# Designing a helical minibinder against a Eubacteriales nuclease

Target nuclease, possibly a single domain of the protein: MEIKDNYTRRAIVVNVVDGDTVDVDIDLGYYMIARHRVRLLRVNSPEKFGETRQAGFAAKEFTTNELLGKEVFLVSKKTDSFKRWLGEIYYNKDGELRNISDELLKSGNAIEYMV

Starting binder, 84 residues: SNYIITQQEANKLEDEIDELYERAEEKKAKKGKNHKQLKSILKILETLRKILKKLKDSPYNPEINMILKIIISIVKTLKKIVDQ

Here is the predicted structure of the unmutated complex.
């Protein structure tokens, strides 16, 4: 039997920075909660300034409506980038398990991006 | 301090740029003789925010810390100008 180190944790989305970036409170167990800023894998949303400002706020609003205040499942990945947490975020909507990066792509609020 | 800037400090810098951008936009909309200066500041903030996002998306680079310190210094200066 192999023991696997599972990086999946329950978390609550406490702030949406932009369409592809959120702040979460991660349940680490043992009465410990960690707040981290998570960059969503596989997507890049428009910036909230300059020529793309309107699209950037639309993407932020989309992620906010889907995630803010909700309990989610964070599958985090260790990264060699500037200490930013990268991850996939799964959540339940209408009895269906969804991935926010997939929903951003389907809605046109983000493009595919390899982080 | 010249120590390594933490992830939390970089996150705060993102928040500070976004907040300052919105404050400068609000002041620009109020019609004042600072309109041209605020327009220039908004462009600078846009550039800084794009650079910061690319730095945070990049593979590890030991020079990132120096660039972050420069951005922090620029943002402090711009904040004084916007808030005057």
């Amino acid at each position: 039997m192999e023991i696997k180190d599972n990086y999946t944790r329950r978390a609550i989305v406490v702030n949406v920075v932009d369409g592809d970036t959120v702040d979460v409170d991660i349940d680490l167990g043992y009465y410990m909660i960690a707040r981290h800023r998570v960059r969503l894998l596989r997507v890049n949303s428009p910036e909230k300034f300059g020529e793309t400002r309107q699209a950037g706020f639309a993407a932020k609003e989309f992620t906010t409506n889907e995630l803010l205040g909700k309990e989610v499942f964070l599958v985090s990945k260790k990264t060699d980038s500037f200490k930013r947490w990268l991850g996939e975020i799964y959540y339940n909507k209408d009895g269906e398990l969804r991935n926010i990066s997939d929903e951003l792509l389907k809605s046109g609020n983000a493009i595919e991006y390899m982080v | 301090s010249n120590y390594i800037i933490t992830q939390q400090e970089a996150n705060k810098l993102e928040d500070e740029i976004d907040e300052l951008y919105e404050r400068a936009e609000e002041k620009k909309a109020k019609k004042g003789k600072n309109h041209k200066q605020l327009k220039s500041i908004l462009k600078i903030l846009e550039t800084l925010r794009k650079i910061l996002k690319k730095l945070k998306d990049s593979p590890y680079n030991p020079e990132i810390n120096m660039i972050l310190k420069i951005i922090i210094s620029i943002v402090k200066t711009l904040k004084k100008i916007v808030d005057q």

The site on the nuclease combined strand residues D18, R37 and R39, loop residues D20, N44, E47 to G50 and D80 to W85, and helix residues R53 and F57. The binder met it mainly with helices 1 and 2, while helix 3 reached target F82.

Every structure and every effect on binding described here was computed, not measured. Each design was made from the incumbent, the best design so far, and compared with it. All substitutions were in the binder.

## Helix 1 and its neighbors facing target R53 and R37

The first design made E22->D in helix 1, where the glutamate formed a salt bridge with target R53. Modeling suggested that the binder retained its affinity. The aspartate formed the same bridge, so this exposed pairing apparently tolerated a shorter acid. The starting design remained the incumbent.

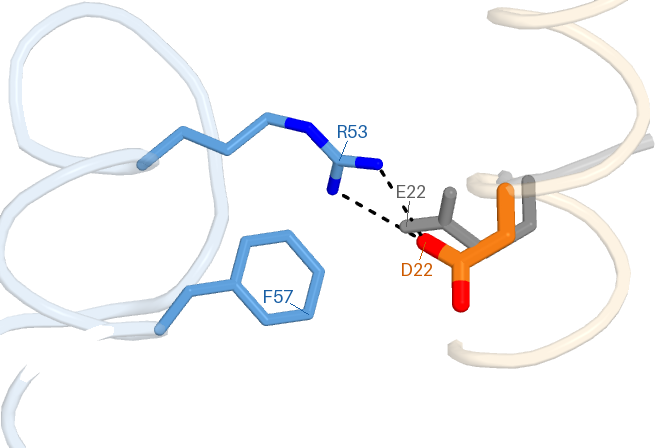
E22->D beside target R53 and F57, with the old side chain gray, the new one orange and the target's residues blue. Throughout, dashed lines are the polar contacts of just the one model drawn; the description keeps to bonds found in a majority of the models.

The next design combined A10->V and D15->S in helix 1 with L68->Y in helix 3. Binder A10 and L68 had packed on target F82, and binder D15 had paired with target R37. Predicted affinity was reduced, and the design was dropped. The valine and tyrosine still met F82, but the serine only grazed R37, and binder N11 lost its backbone hydrogen bond to that arginine. A looser hold on R37 was a plausible cause, though no substitution was isolated.

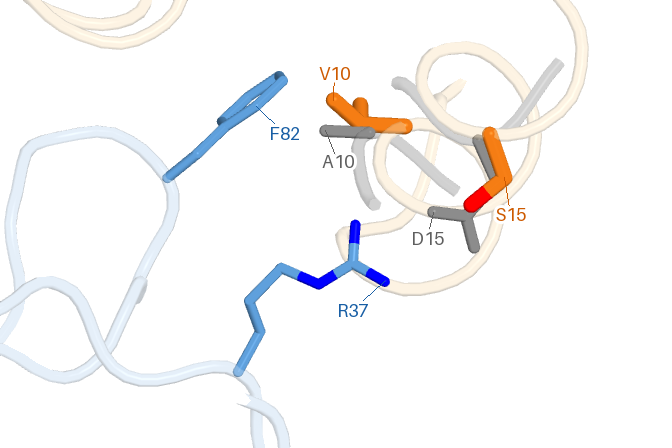
D15->S and A10->V with target R37 and F82.

Y21->P, E22->R and K56->R came together. Binder Y21 had lain against target F49 and R53 and hydrogen-bonded to the backbone of G50. Binder E22 had paired with target R53, and binder K56, in helix 2, had rested on target F82 and R84. The changes seemed to hurt predicted binding badly, and were discarded. No reliable bound arrangement emerged. Proline disrupts helices and arginine repels arginine, so either could have contributed.

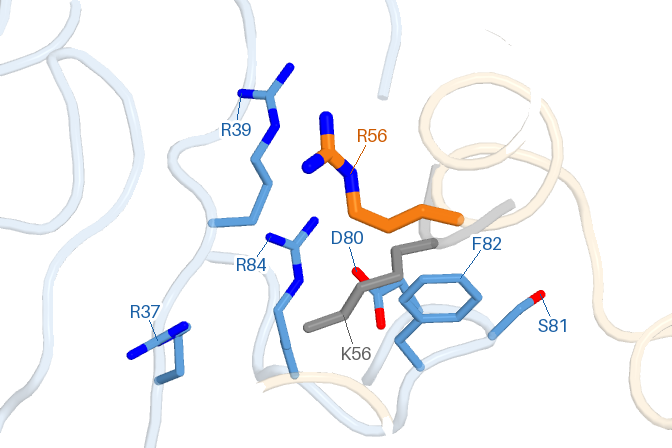
K56->R near target R37, F82 and R84.

D15->E lengthened the acid that bridged to target R37. It was expected to lower affinity greatly and was not kept. The binder could not be placed with confidence, even though its charge was unchanged. This suggested that side-chain length mattered more here than at binder position 22.

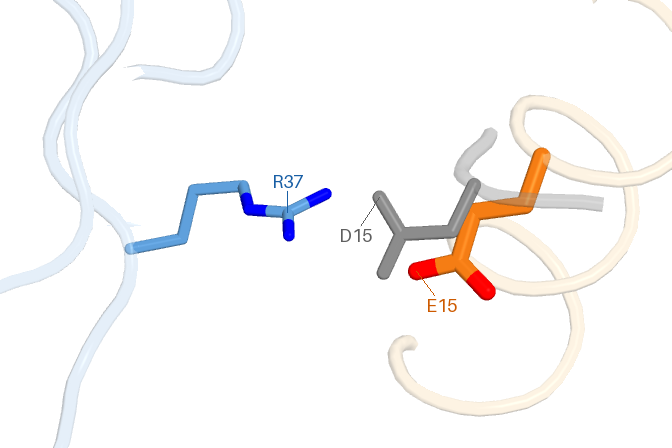
D15->E beside target R37.

Another design carried N11->Q, K53->W and Y60->L. Binder N11 had packed on target R37 and bonded to it through its own backbone. Binder K53, in helix 2, had paired with target E47 and hydrogen-bonded to N44, close to the positive R39. Binder Y60, in a loop, had brushed target S81. Modeling suggested a large loss of affinity, so the incumbent stood. The complex was too uncertain to interpret. A bulky, neutral tryptophan probably suited the lysine's polar surroundings poorly, but the other substitutions may have shared the blame.

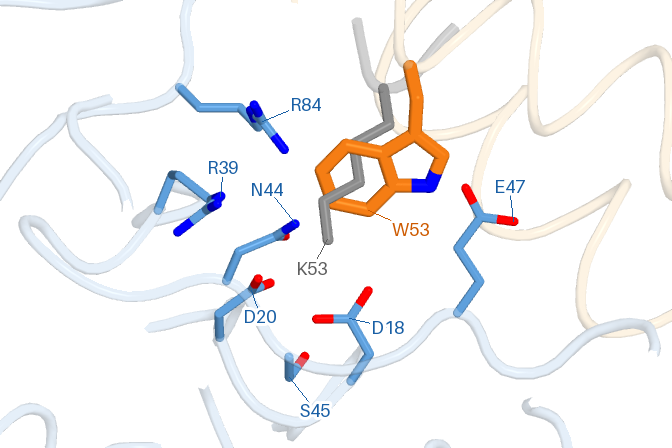
K53->W among target D18, D20, R39, N44 and E47.

D15->L replaced the acid facing target R37 with a hydrophobic side chain. Predicted affinity was sharply reduced, and the leucine was rejected. Again there was no dependable placement. Since glutamate had fared as poorly, and the serine design had also lost ground, this position seemed to need both the charge and the compactness of aspartate.

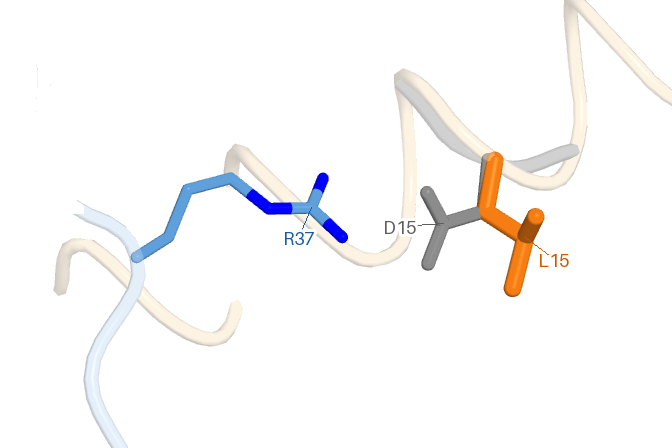
D15->L beside target R37, with the variant laid onto the earlier design's pose.

## Helix 2 and the target's charged patch

E22->L, E46->R and K53->S altered three binder contacts: the bridge to target R53, packing on target F49, and the lysine's links to target N44 and E47. The combination seemed to hurt in the model and was set aside. The leucine made only glancing contact, and the serine had no stable partner. The new arginine packed on target F49 and G50, while binder R49 left F49. Binder E25 took over the bridge to target R53, but such gains apparently did not offset the losses.

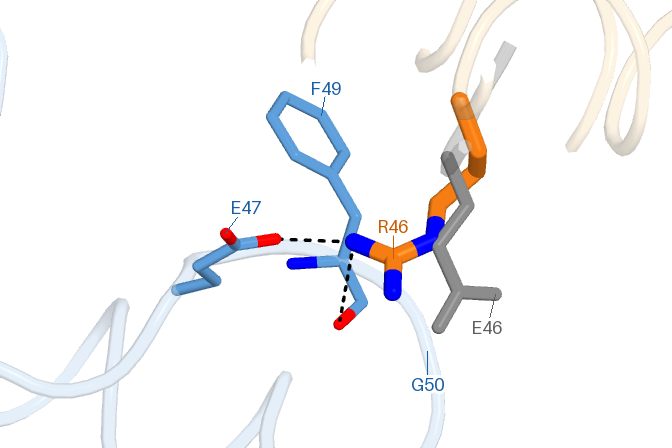
E46->R beside target E47, F49 and G50.

K53->R alone changed the lysine that lay among target R39, N44 and E47. It was expected to raise affinity, and this design became the incumbent. The arginine kept the lysine's interactions and added salt bridges to target D18 and D20. Its broad guanidinium group can engage several carboxylates at once, which probably outweighed the nearby positive charge of target R39.

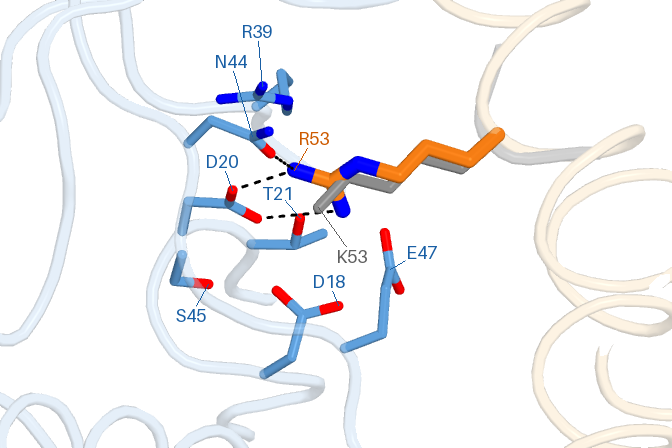
K53->R among target D18, D20, R39, N44 and E47.

## The target's F82 loop and the surrounding rim

Q7->M, K50->R and Y60->M followed. Binder Q7 had hydrogen-bonded to the backbone of target K83, binder K50 had no lasting contact, and binder Y60 now lay on target S81 and F82. Modeling suggested that affinity was retained, and none was adopted. Both methionines packed on F82, and the arginine lay on target F49 and bridged to E47. However, the glutamine's hydrogen bond disappeared, as did that from binder R53 to target N44. Gains and losses may have canceled.

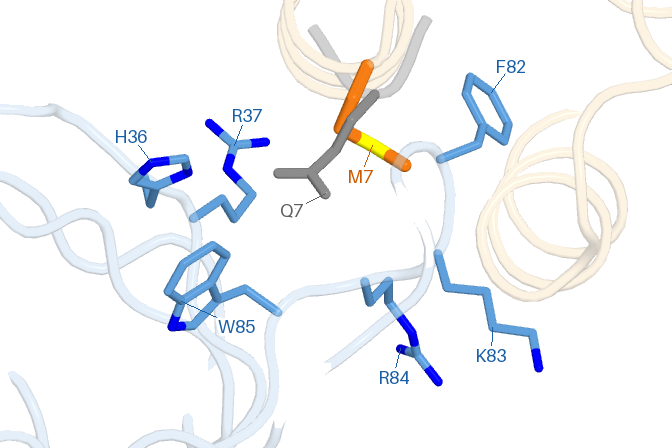
Q7->M near target F82, K83 and R84.

D57->A removed a helix 2 acid that paired with target R39 and R84. Predicted affinity was essentially unchanged, and the incumbent stayed. The alanine packed on R84, its backbone bonded to target S81, and binder R53 lost its bond to target N44. The aspartate's bridges therefore appeared replaceable, perhaps because pairing charges also carries a desolvation cost.

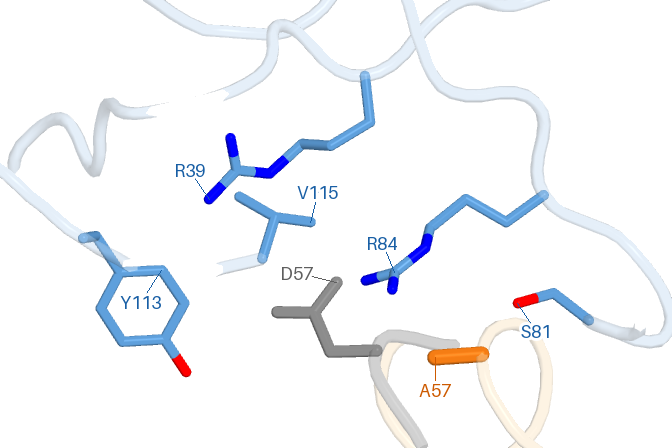
D57->A near target R39, S81 and R84.

L68->F enlarged the helix 3 residue that packed on target F82. The change seemed to hurt computed binding and was not carried forward. The new ring made no consistent contact with the target, and binder R53 lost its bridge to target D20. Leucine probably fitted this spot better than an aromatic ring, consistent with the earlier design containing L68->Y.

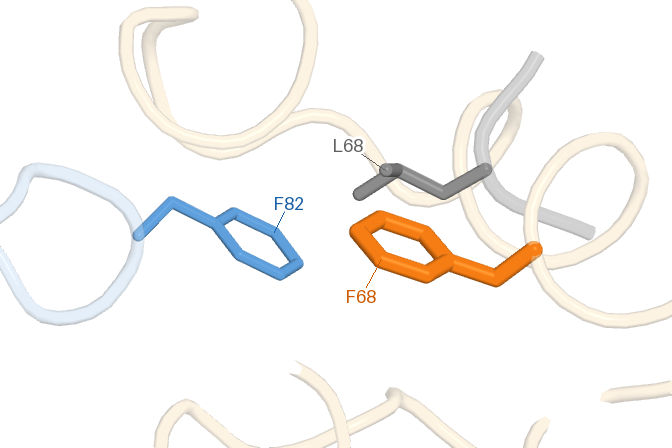
L68->F near target F82.

## The faces opposite target D18 and R37

R49->E reversed the charge of a helix 2 residue that bridged to target D18 and lay on target F49. It was expected to lower affinity severely and was discarded. The glutamate still packed on F49, but it lost the bridge and sat near the negative target E47. Packing alone apparently could not make up for repulsion in this acidic region.

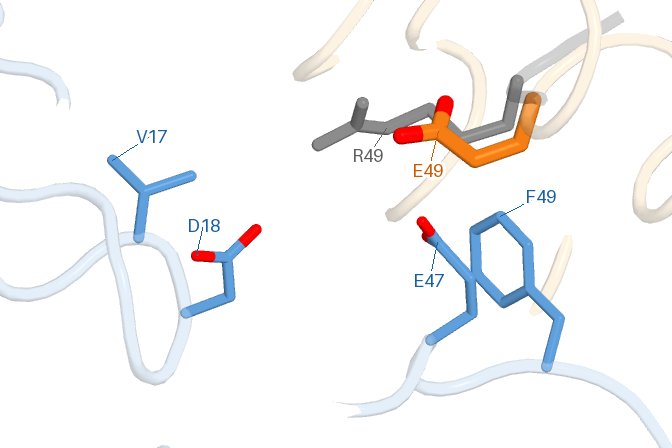
R49->E among target V17, D18, E47 and F49.

N11->I replaced the helix 1 asparagine that packed on target R37 and bonded to it through the backbone. Modeling suggested a steep loss of affinity, so asparagine stayed. The isoleucine kept the packing but not the hydrogen bond. Its branched side chain may have displaced the arginine, though the contacts hardly explained so large an effect.

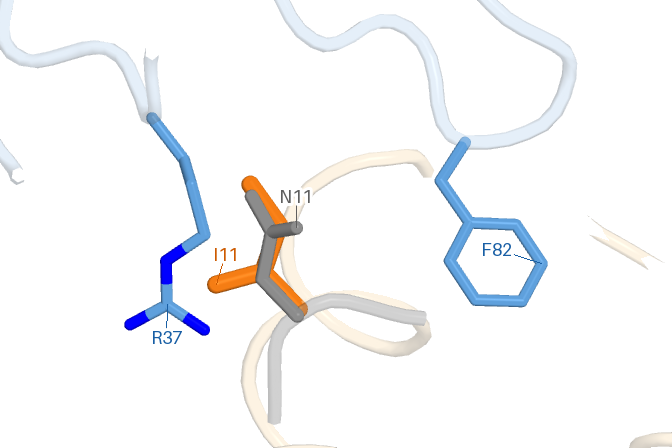
N11->I near target R37 and F82.

E14->Y replaced the other helix 1 acid paired with target R37. Predicted affinity was reduced, and the design was dropped. The tyrosine packed on target V17 and hydrogen-bonded to target D18, but these contacts were probably worth less than the lost salt bridge.

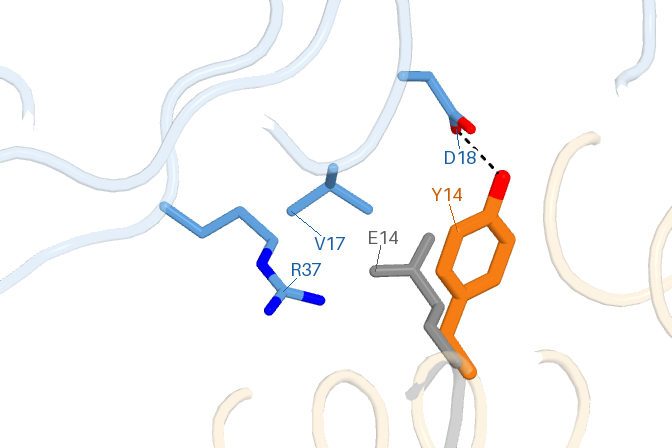
E14->Y near target V17, D18 and R37.

R49->I put a neutral, hydrophobic residue in place of the arginine contacting target D18 and F49. The change seemed to hurt predicted binding greatly and was rejected. The model gave no trustworthy complex. Together with R49->E, this implied that avoiding repulsion was insufficient, and that the position needed a long, positive side chain.

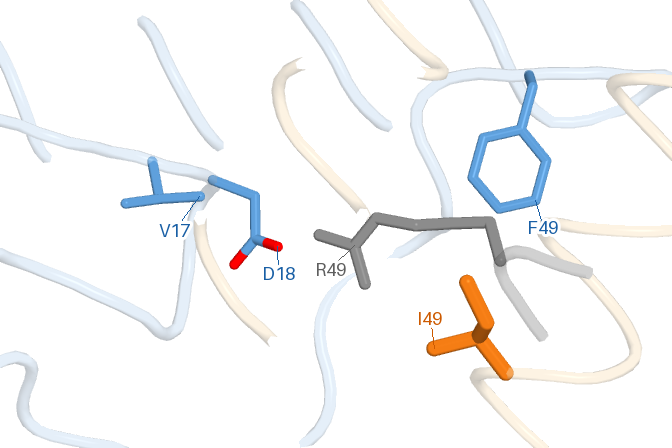
R49->I near target V17, D18 and F49, with the variant laid onto the earlier design's pose.

## The flanks at target F49 and R84

E25->M in helix 1 came with K39->I and K50->R in helix 2. Binder E25 had only skimmed target R53, and neither lysine had a persistent contact. The combination was expected to raise affinity and became the incumbent. The methionine packed on target R53, the arginine packed on target E47 and F49 while bridging to E47, and the isoleucine remained out of contact. New backbone hydrogen bonds also reached target F82 and K83. No substitution could be credited alone, and K50->R had earlier made the same contacts in a design with no net gain.

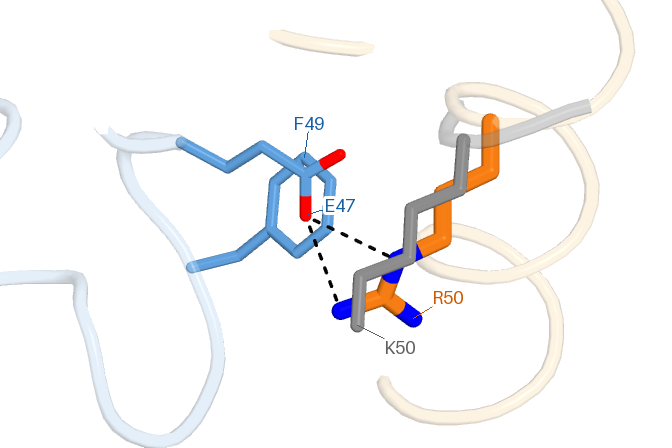
K50->R beside target E47 and F49.

K56->L replaced a helix 2 lysine that, in this incumbent, rested on target K83. Modeling suggested that the binder gained affinity, and the leucine was kept. It packed on target F82 and R84 and made a backbone-to-backbone hydrogen bond with R84. Binder Q7 now bonded to the backbone of target F82 and K83, and binder N11 to target R84, while several other contacts with K83 were lost. A neutral, hydrophobic side chain probably suited this aromatic, positively charged loop better than lysine did.

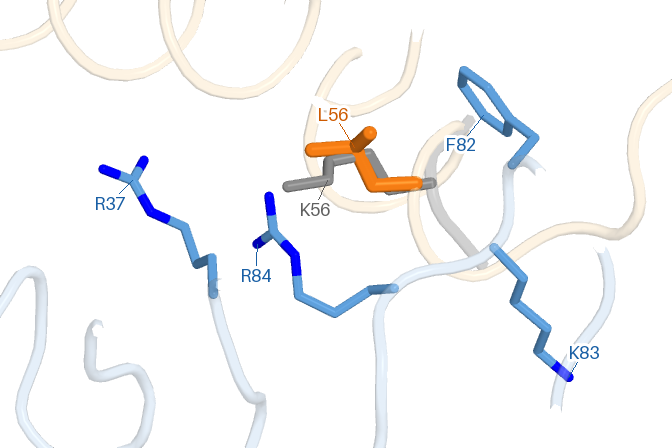
K56->L among target R37, F82, K83 and R84.

## The whole interface

That design was the best overall. It carried E25->M, K39->I, K50->R, K53->R and K56->L, had a confidently modeled interface, and was predicted to bind far better than the start.

Final binder: SNYIITQQEANKLEDEIDELYERAMEKKAKKGKNHKQLISILKILETLRRILRKLLDSPYNPEINMILKIIISIVKTLKKIVDQ

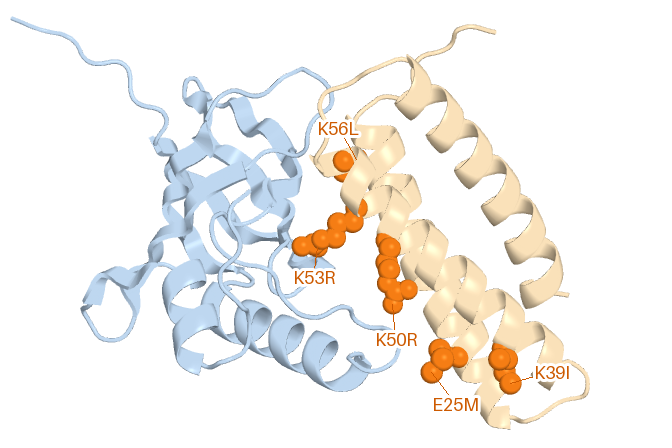
The final complex, with the target pale blue, the binder pale orange and the side chains that differ from the start as orange spheres.

The predictions favored a binder that matched the target's charges patch by patch. The acidic region around target D18, D20 and E47 called for arginines at binder positions 49 and 53. Target R37 called for binder N11, E14 and D15, with the short aspartate especially hard to replace. The target loop holding F82 and R84 favored leucines at binder positions 56 and 68. Binder Y21, M25 and R50 covered target F49 and R53 in the final model, though their separate contributions were not established. Binder positions 22 and 57 tolerated aspartate and alanine, respectively, without gain.

The predictions argued against acidic or hydrophobic replacements for binder R49, larger side chains at position 15, isoleucine at 11, and aromatic rings at 14 or 68.